The target is a heavy metal transport/detoxification protein from Betaproteobacteria, or possibly one domain of it.

Target sequence: MEHTFQVHGMTCGHCEMAIKKAVLRLDTQAQVQIDRSHDTVVVQTEQARETVAHVIAEEGYVVA

Starting nanobody, numbered sequentially like the target: QVQLVESGGGLVQAGGSLRLSCAASGSTSSIHSEGWYRQAPGKQRDFLAVIFSSGTIVYADSVKGRFTISRDNAKNTAYLQMNSLKVEDTAVYYCAAFTRGDDADDYWGQGTQVTVSS

The two are predicted to dock like this:
Amino acid sequence: MEHTFQVHGMTCGHCEMAIKKAVLRLDTQAQVQIDRSHDTVVVQTEQARETVAHVIAEEGYVVA
Amino acid sequence: QVQLVESGGGLVQAGGSLRLSCAASGSTSSIHSEGWYRQAPGKQRDFLAVIFSSGTIVYADSVKGRFTISRDNAKNTAYLQMNSLKVEDTAVYYCAAFTRGDDADDYWGQGTQVTVSS
């Protein structure tokens, strides 16, 4: 499954690694693509969209 | 450094219940979240549940409604209550503790065996 998120507050490259780590804790086979210039995170995973949204938000980002 | 010790595993009949405990020691103030995972032979480690310091709880769909994660902050201990156990729940169960951010650390317990017999 592929989930697309609008994620606000990603102001530097460290944000990308934090989000990737948080998602990989849910699913070690997840694919995470981040485009900070468009506030976009795309996640390929078997985990539910809401589950992924929660773990991104817990890193301190606003998830739309 | 954080050390995690699981306990409460064992043999249980299908339909039964077990409660796993994960006692944390060391630099526990740095922990952002604690989770439970399991690994059956020949399979990848599966996420089951995580509880964040904010109080947010997230479950894998496969165990939602059957498993409950909780935490006793005074004891630095997380719990996994497992109800309505099935043979396919047989695995080594691991607790994990995580710090936050791009330089986050992951800490793992030694694992405890849960065997569900029919």

All structures and binding effects described here are computed predictions, not measurements.

## Candidate 1: V58S

The CDR2 change V58S is predicted to improve binding. Valine rests against T51 and H54 on a target helix. Serine keeps the T51 contact and hydrogen-bonds to H54, while the binder's T56 now also leans on that histidine. A small hydroxyl probably suits these polar neighbours better than a purely hydrocarbon side chain. This candidate becomes the template.

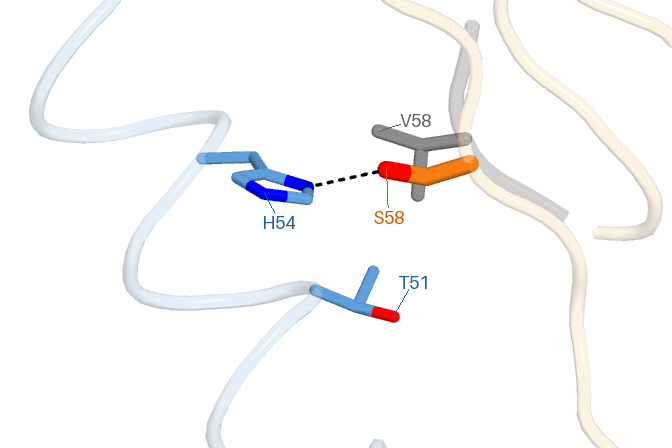
V58S beside target T51 and H54, with the old side chain gray, the new one orange and target residues blue. These views use one predicted model apiece and draw its polar contacts as dashes; some don't hold up in repeat predictions, and the text doesn't count them.

## Candidate 2: F52H/S58V

With F52H/S58V, both in CDR2, the nanobody is far less likely to bind, by the model. Phenylalanine covers the target's V55 and E58, whereas the smaller, more polar histidine reaches only E58. Restoring valine also gives up the hydrogen bond to target H54. That reversal is already known to score lower, but the share due to F52H cannot be separated.

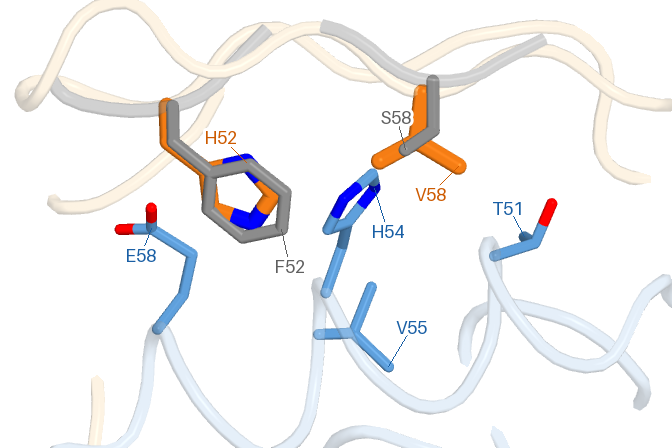
F52H/S58V with target T51, H54, V55 and E58.

## Candidate 3: F98W

F98W, in CDR3, is predicted to be very harmful. Either ring lies against the target's R25, but with tryptophan the binder loses two backbone hydrogen bonds, from T99 to target R25 and from A104 to target K21. The larger ring may displace the loop, and new contacts with target E58 and A18 do not compensate.

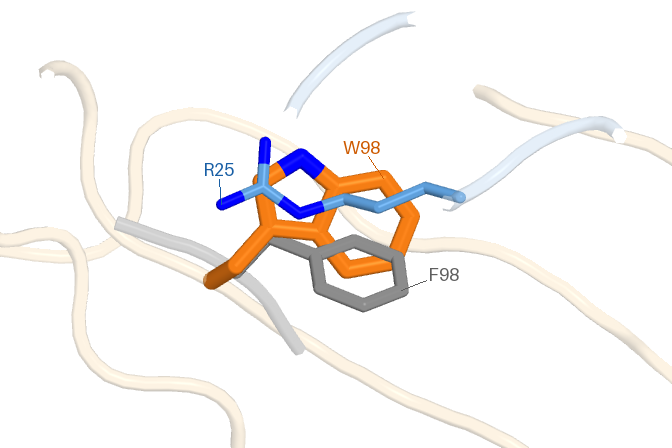
F98W next to target R25.

## Candidate 4: F52K/D102T

F52K/D102T is far inferior by the score, and the model cannot settle on a reliable complex. In the template, F52 covers target V55, while D102 in CDR3 contacts target H14, M17 and K21. Lysine brings charge to a partly hydrophobic spot and threonine removes a carboxylate, so either could be responsible.

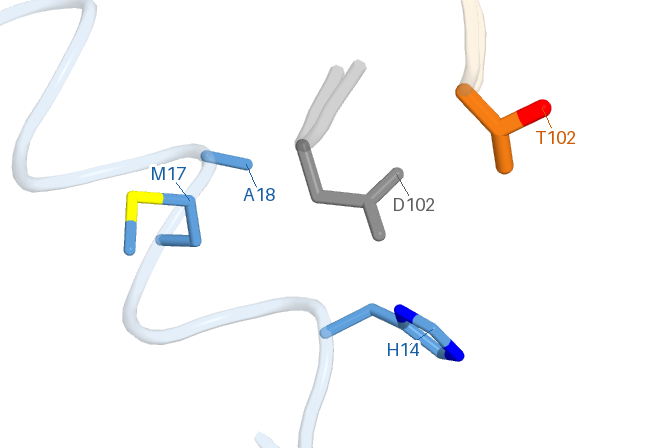
D102T laid onto the template's pose, with target H14, M17 and A18.

## Candidate 5: S58A/T99P

S58A/T99P is predicted to impair binding severely. Alanine has no hydroxyl for the target's H54 and only grazes T51. Proline, which lacks an amide hydrogen and restricts the backbone, loses the bond that T99 makes to target R25. Further along CDR3, backbone bonds to target E59 and K21 also disappear, suggesting a disturbed loop, although neither change is tested alone.

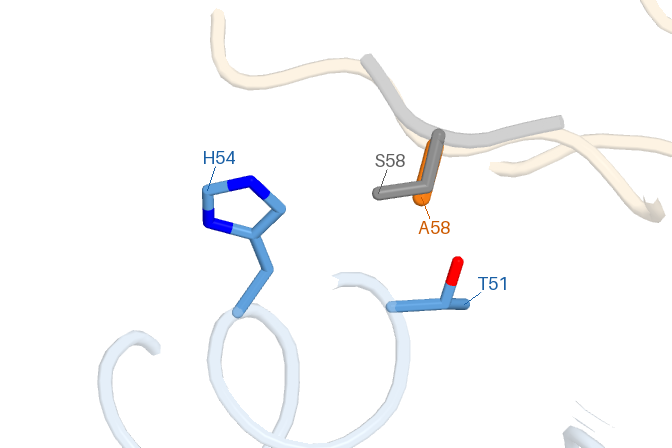
S58A with target T51 and H54.

## Candidate 6: G101S

The model makes G101S, in CDR3, much less likely to bind. Serine keeps glycine's backbone bond to the target's E59, adds hydrogen bonds to R25 and E59, and touches A18 and K21. However, the binder's neighbouring D102 loses its hold on target H14, M17 and K21. Making room for a side chain here seems to cost more than the new contacts return.

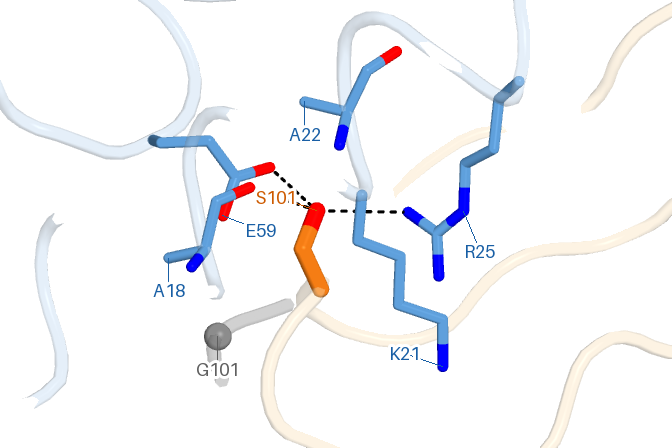
G101S among target A18, K21, A22, R25 and E59.

## Candidate 7: T99D

T99D is predicted to be harmful. Threonine and aspartate make the same backbone hydrogen bond to the target's R25, so the contacts do not explain the decline. Threonine's branched side chain may help shape CDR3.

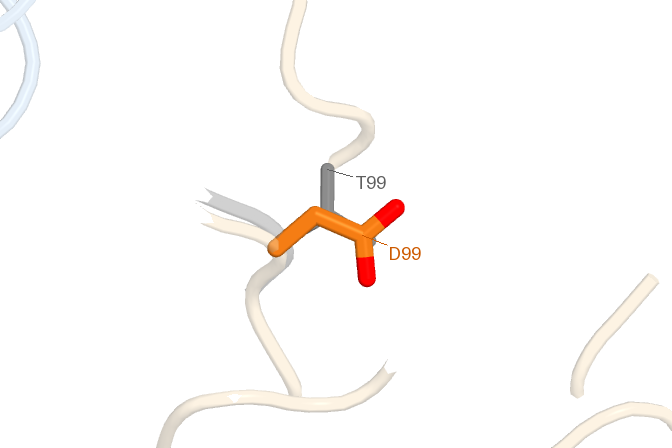
T99D, with no target residue close enough to be drawn.

## Candidate 8: S58I/Y59F

By the score, the CDR2 pair S58I/Y59F is far inferior. Isoleucine touches the target's T51 and H54 but, like valine, cannot hydrogen-bond through its side chain. Tyrosine only brushes target T51, and phenylalanine makes no lasting contact. The binder's F52 also slips off target V55 and its T56 off target H54, perhaps because the bulkier residue at 58 shifts the loop.

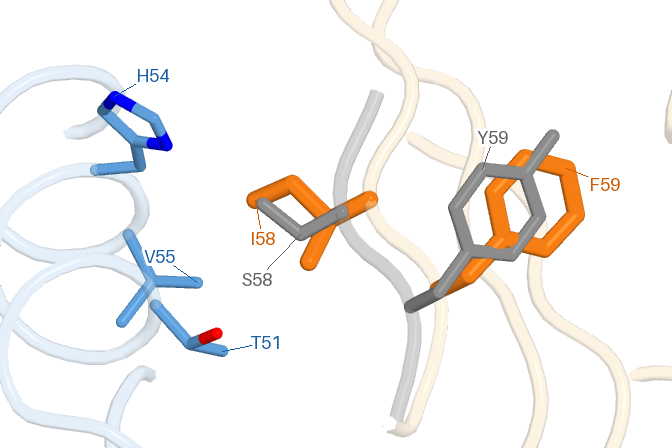
S58I/Y59F with target T51, H54 and V55.

## Candidate 9: F98Y/D106G

F98Y/D106G is predicted to be highly harmful, with no dependable binding arrangement. In the template, both CDR3 residues engage the target's R25, F98 by lying against it and D106 through a salt bridge. Glycine removes that charge pairing and tyrosine lengthens the ring by a hydroxyl, but their effects cannot be told apart.

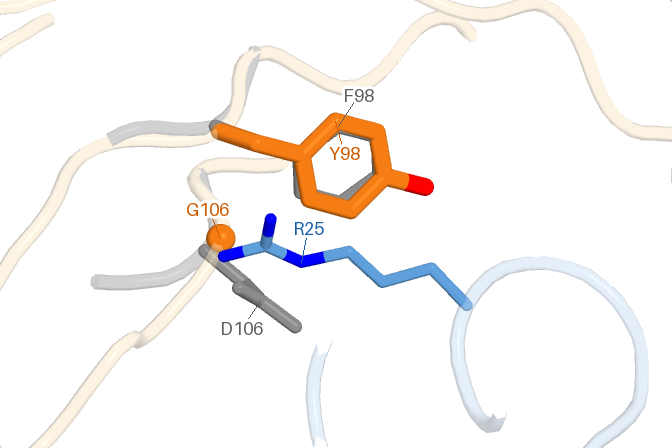
F98Y/D106G laid onto the template's pose, beside target R25.

## Candidate 10: T56A/D102G

T56A/D102G is less likely to bind, by the model. In CDR2, alanine gives up threonine's hydrogen bond to the target's E58 and most of its contact with H54. In CDR3, glycine keeps the backbone bond to target K21 but leaves H14 and M17 uncovered. Both changes strip away side-chain contacts, and either may contribute.

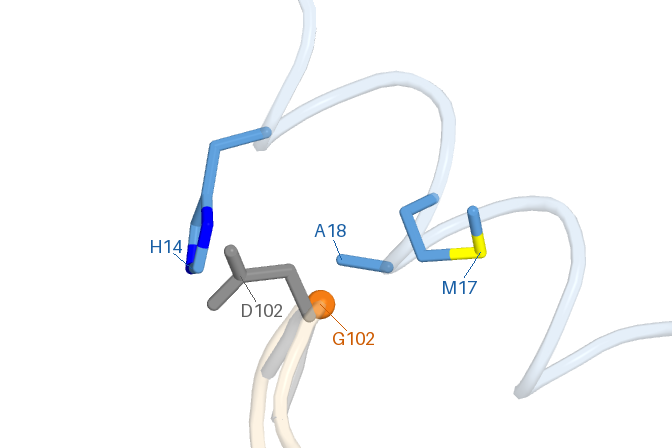
D102G with target H14, M17 and A18.

## Candidate 11: D102Y

D102Y is predicted to be helpful. Tyrosine gives up aspartate's hydrogen bond to the target's H14, yet still lies against H14 and M17 and keeps the backbone bond to K21. A broad aromatic ring plausibly fits a histidine and a methionine better than a carboxylate, which is costly to remove from water. The template now carries V58S/D102Y.

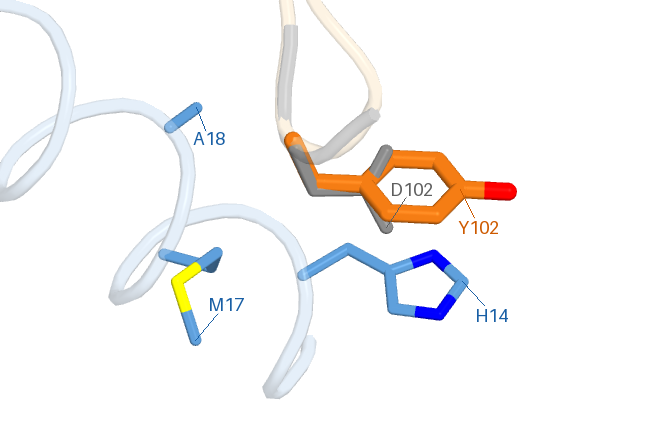
D102Y with target H14, M17 and A18.

## Candidate 12: F52I/D106R

F52I/D106R is predicted to impair binding greatly, and no trustworthy complex emerges. Isoleucine replaces the flat ring over the target's V55 and E58 with a branched chain. Arginine puts a positive charge where aspartate pairs with target R25. Repulsion is a plausible cause, though the lost ring may matter too.

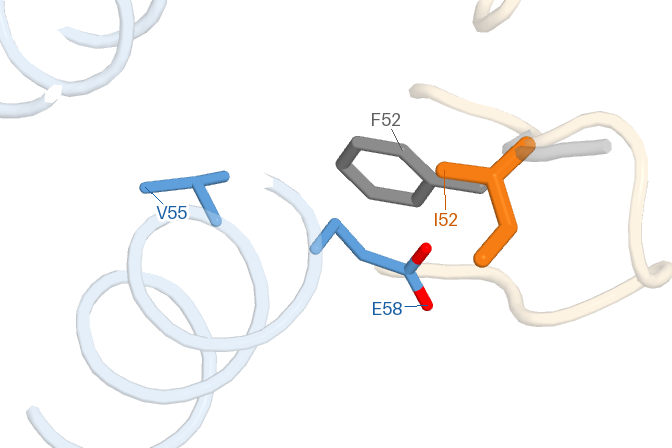
F52I laid onto the template's pose, with target V55 and E58.

## Candidate 13: A104S

A104S, in CDR3, is predicted to be harmless, scoring about level with the template. Serine keeps the backbone bond to the target's K21 and adds a hydrogen bond to R25. The new bond may merely replace one with water. The change is not carried forward.

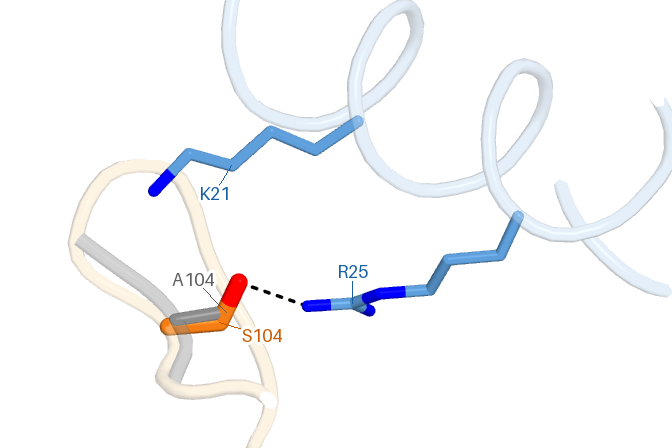
A104S with target K21 and R25.

## Candidate 14: F98W

On the template containing Y102, F98W is far inferior by the score. Tryptophan still meets the target's R25, and Y102 gains contact with target A18, but the backbone bond from T99 to target R25 is lost again. The repetition supports the idea that this ring is too large.

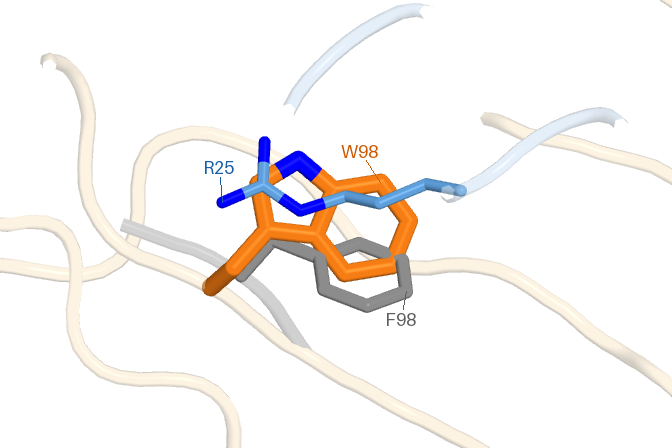
F98W beside target R25.

## Candidate 15: I57Q/F98W

I57Q/F98W is predicted to impair binding. At CDR2 position 57, isoleucine and glutamine both only skim the target's H54. With tryptophan, the T99 bond to target R25 is once more missing, and the binder's T56 also loses its bond to target E58. The decline is milder than with F98W alone, for reasons the contacts do not reveal.

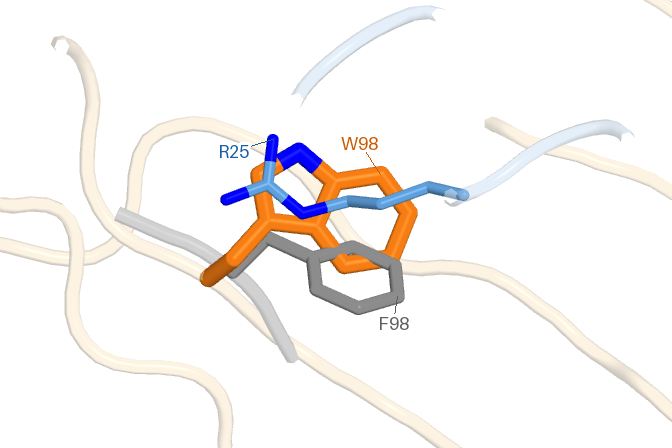
F98W and target R25.

## Candidate 16: A104D

A104D is far less likely to bind, by the model. Aspartate keeps alanine's backbone bond to the target's K21, and the binder's D106 gains a salt bridge to that lysine. However, Y102 loses its backbone bond to target K21, and R100 its bond to the backbone of target E59. Since serine is tolerated here, the added charge or bulk probably rearranges CDR3.

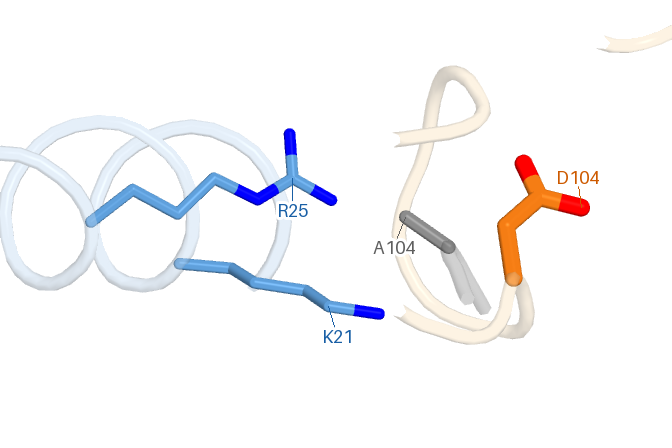
A104D with target K21 and R25.

## Candidate 17: T28D/S53R

T28D/S53R, in CDR1 and CDR2 respectively, is superior by the score. Neither position holds a steady contact with the target, before or after. The binder's H32 trades its packing and its bond to the backbone of target E58 for a bond to the side chain, while R100 loses its bond to the backbone of target E59. These shifts do not clearly explain the gain, which may reflect loop shape or longer-range electrostatics. Both changes enter the template.

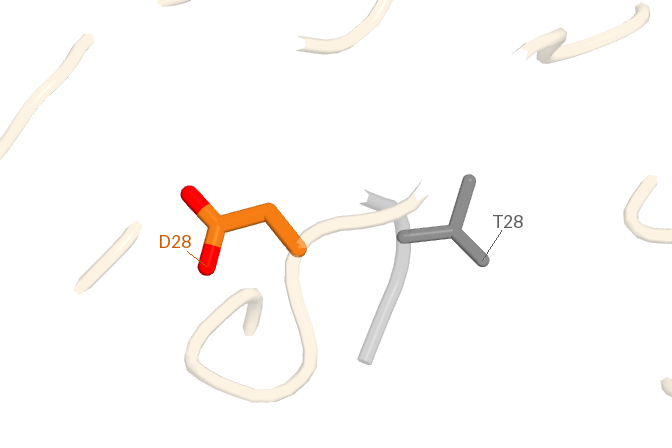
T28D, with no target residue near enough to be drawn.

## Candidate 18: G101D/Y102L

G101D/Y102L is predicted to be very harmful. Aspartate's backbone bonds to the target's K21, whereas glycine's bonds to E59. Leucine touches target H14, M17 and A18 but lacks tyrosine's backbone bond to K21. The binder's H32 and R100 also lose contacts with target E58 and E59, respectively. As with G101S, a side chain at 101 may distort the loop, though leucine could share the blame.

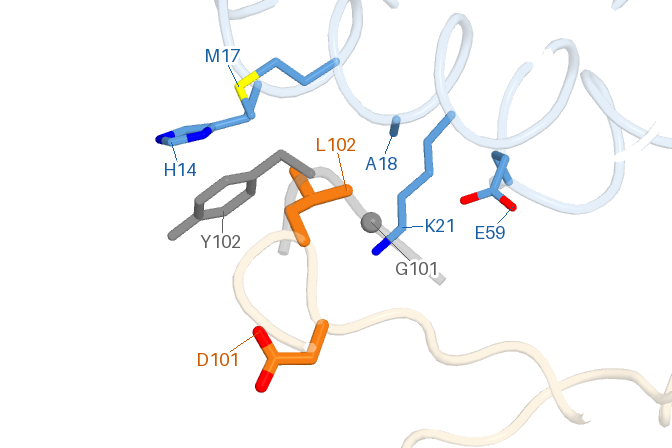
G101D/Y102L with target H14, M17, A18, K21 and E59.

## The resulting design

The best design is candidate 17, carrying T28D/S53R/V58S/D102Y. It is far superior to the starting nanobody by the score, and its interface is modelled with confidence.

Final sequence: QVQLVESGGGLVQAGGSLRLSCAASGSDSSIHSEGWYRQAPGKQRDFLAVIFRSGTISYADSVKGRFTISRDNAKNTAYLQMNSLKVEDTAVYYCAAFTRGYDADDYWGQGTQVTVSS

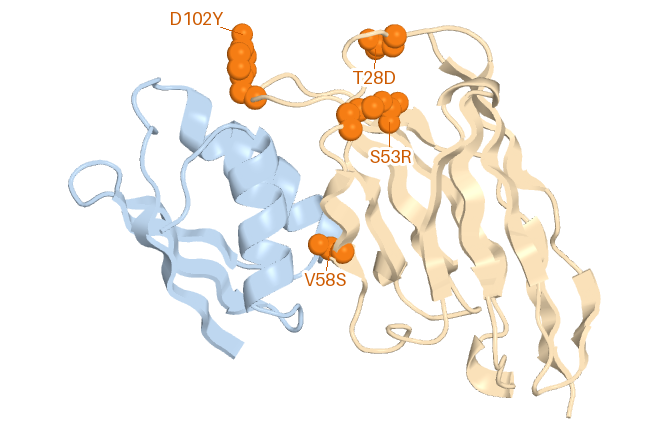
The whole final complex, with the target pale blue, the binder pale orange and side chains that differ from the start as orange spheres.

Along the target helix bearing H54 and E58, the predictions favor a small hydroxyl at binder position 58 for target H54, and phenylalanine at 52 over target V55. The binder's H32, S54 and T56 supply hydrogen bonds to target E58. Framework residues Y37, Q44 and F47, never varied, meet target R25, Q29 and L26, respectively.

In CDR3, they favor phenylalanine at 98 and aspartate at 106 around the target's R25, and tyrosine at 102 against target H14 and M17. Threonine at 99 and glycine at 101 go with backbone bonds to target R25 and E59, and position 104 accepts alanine or serine. The preferences at 52 and 106 rest only on paired changes, as does the benefit of D28 and R53.

The predictions disfavor tryptophan at 98, aspartate at 99 or 104, a side chain at 101 and a purely hydrocarbon one at 58. Above all, they argue against gaining side-chain contacts at the expense of the backbone hydrogen bonds that CDR3 makes to this target.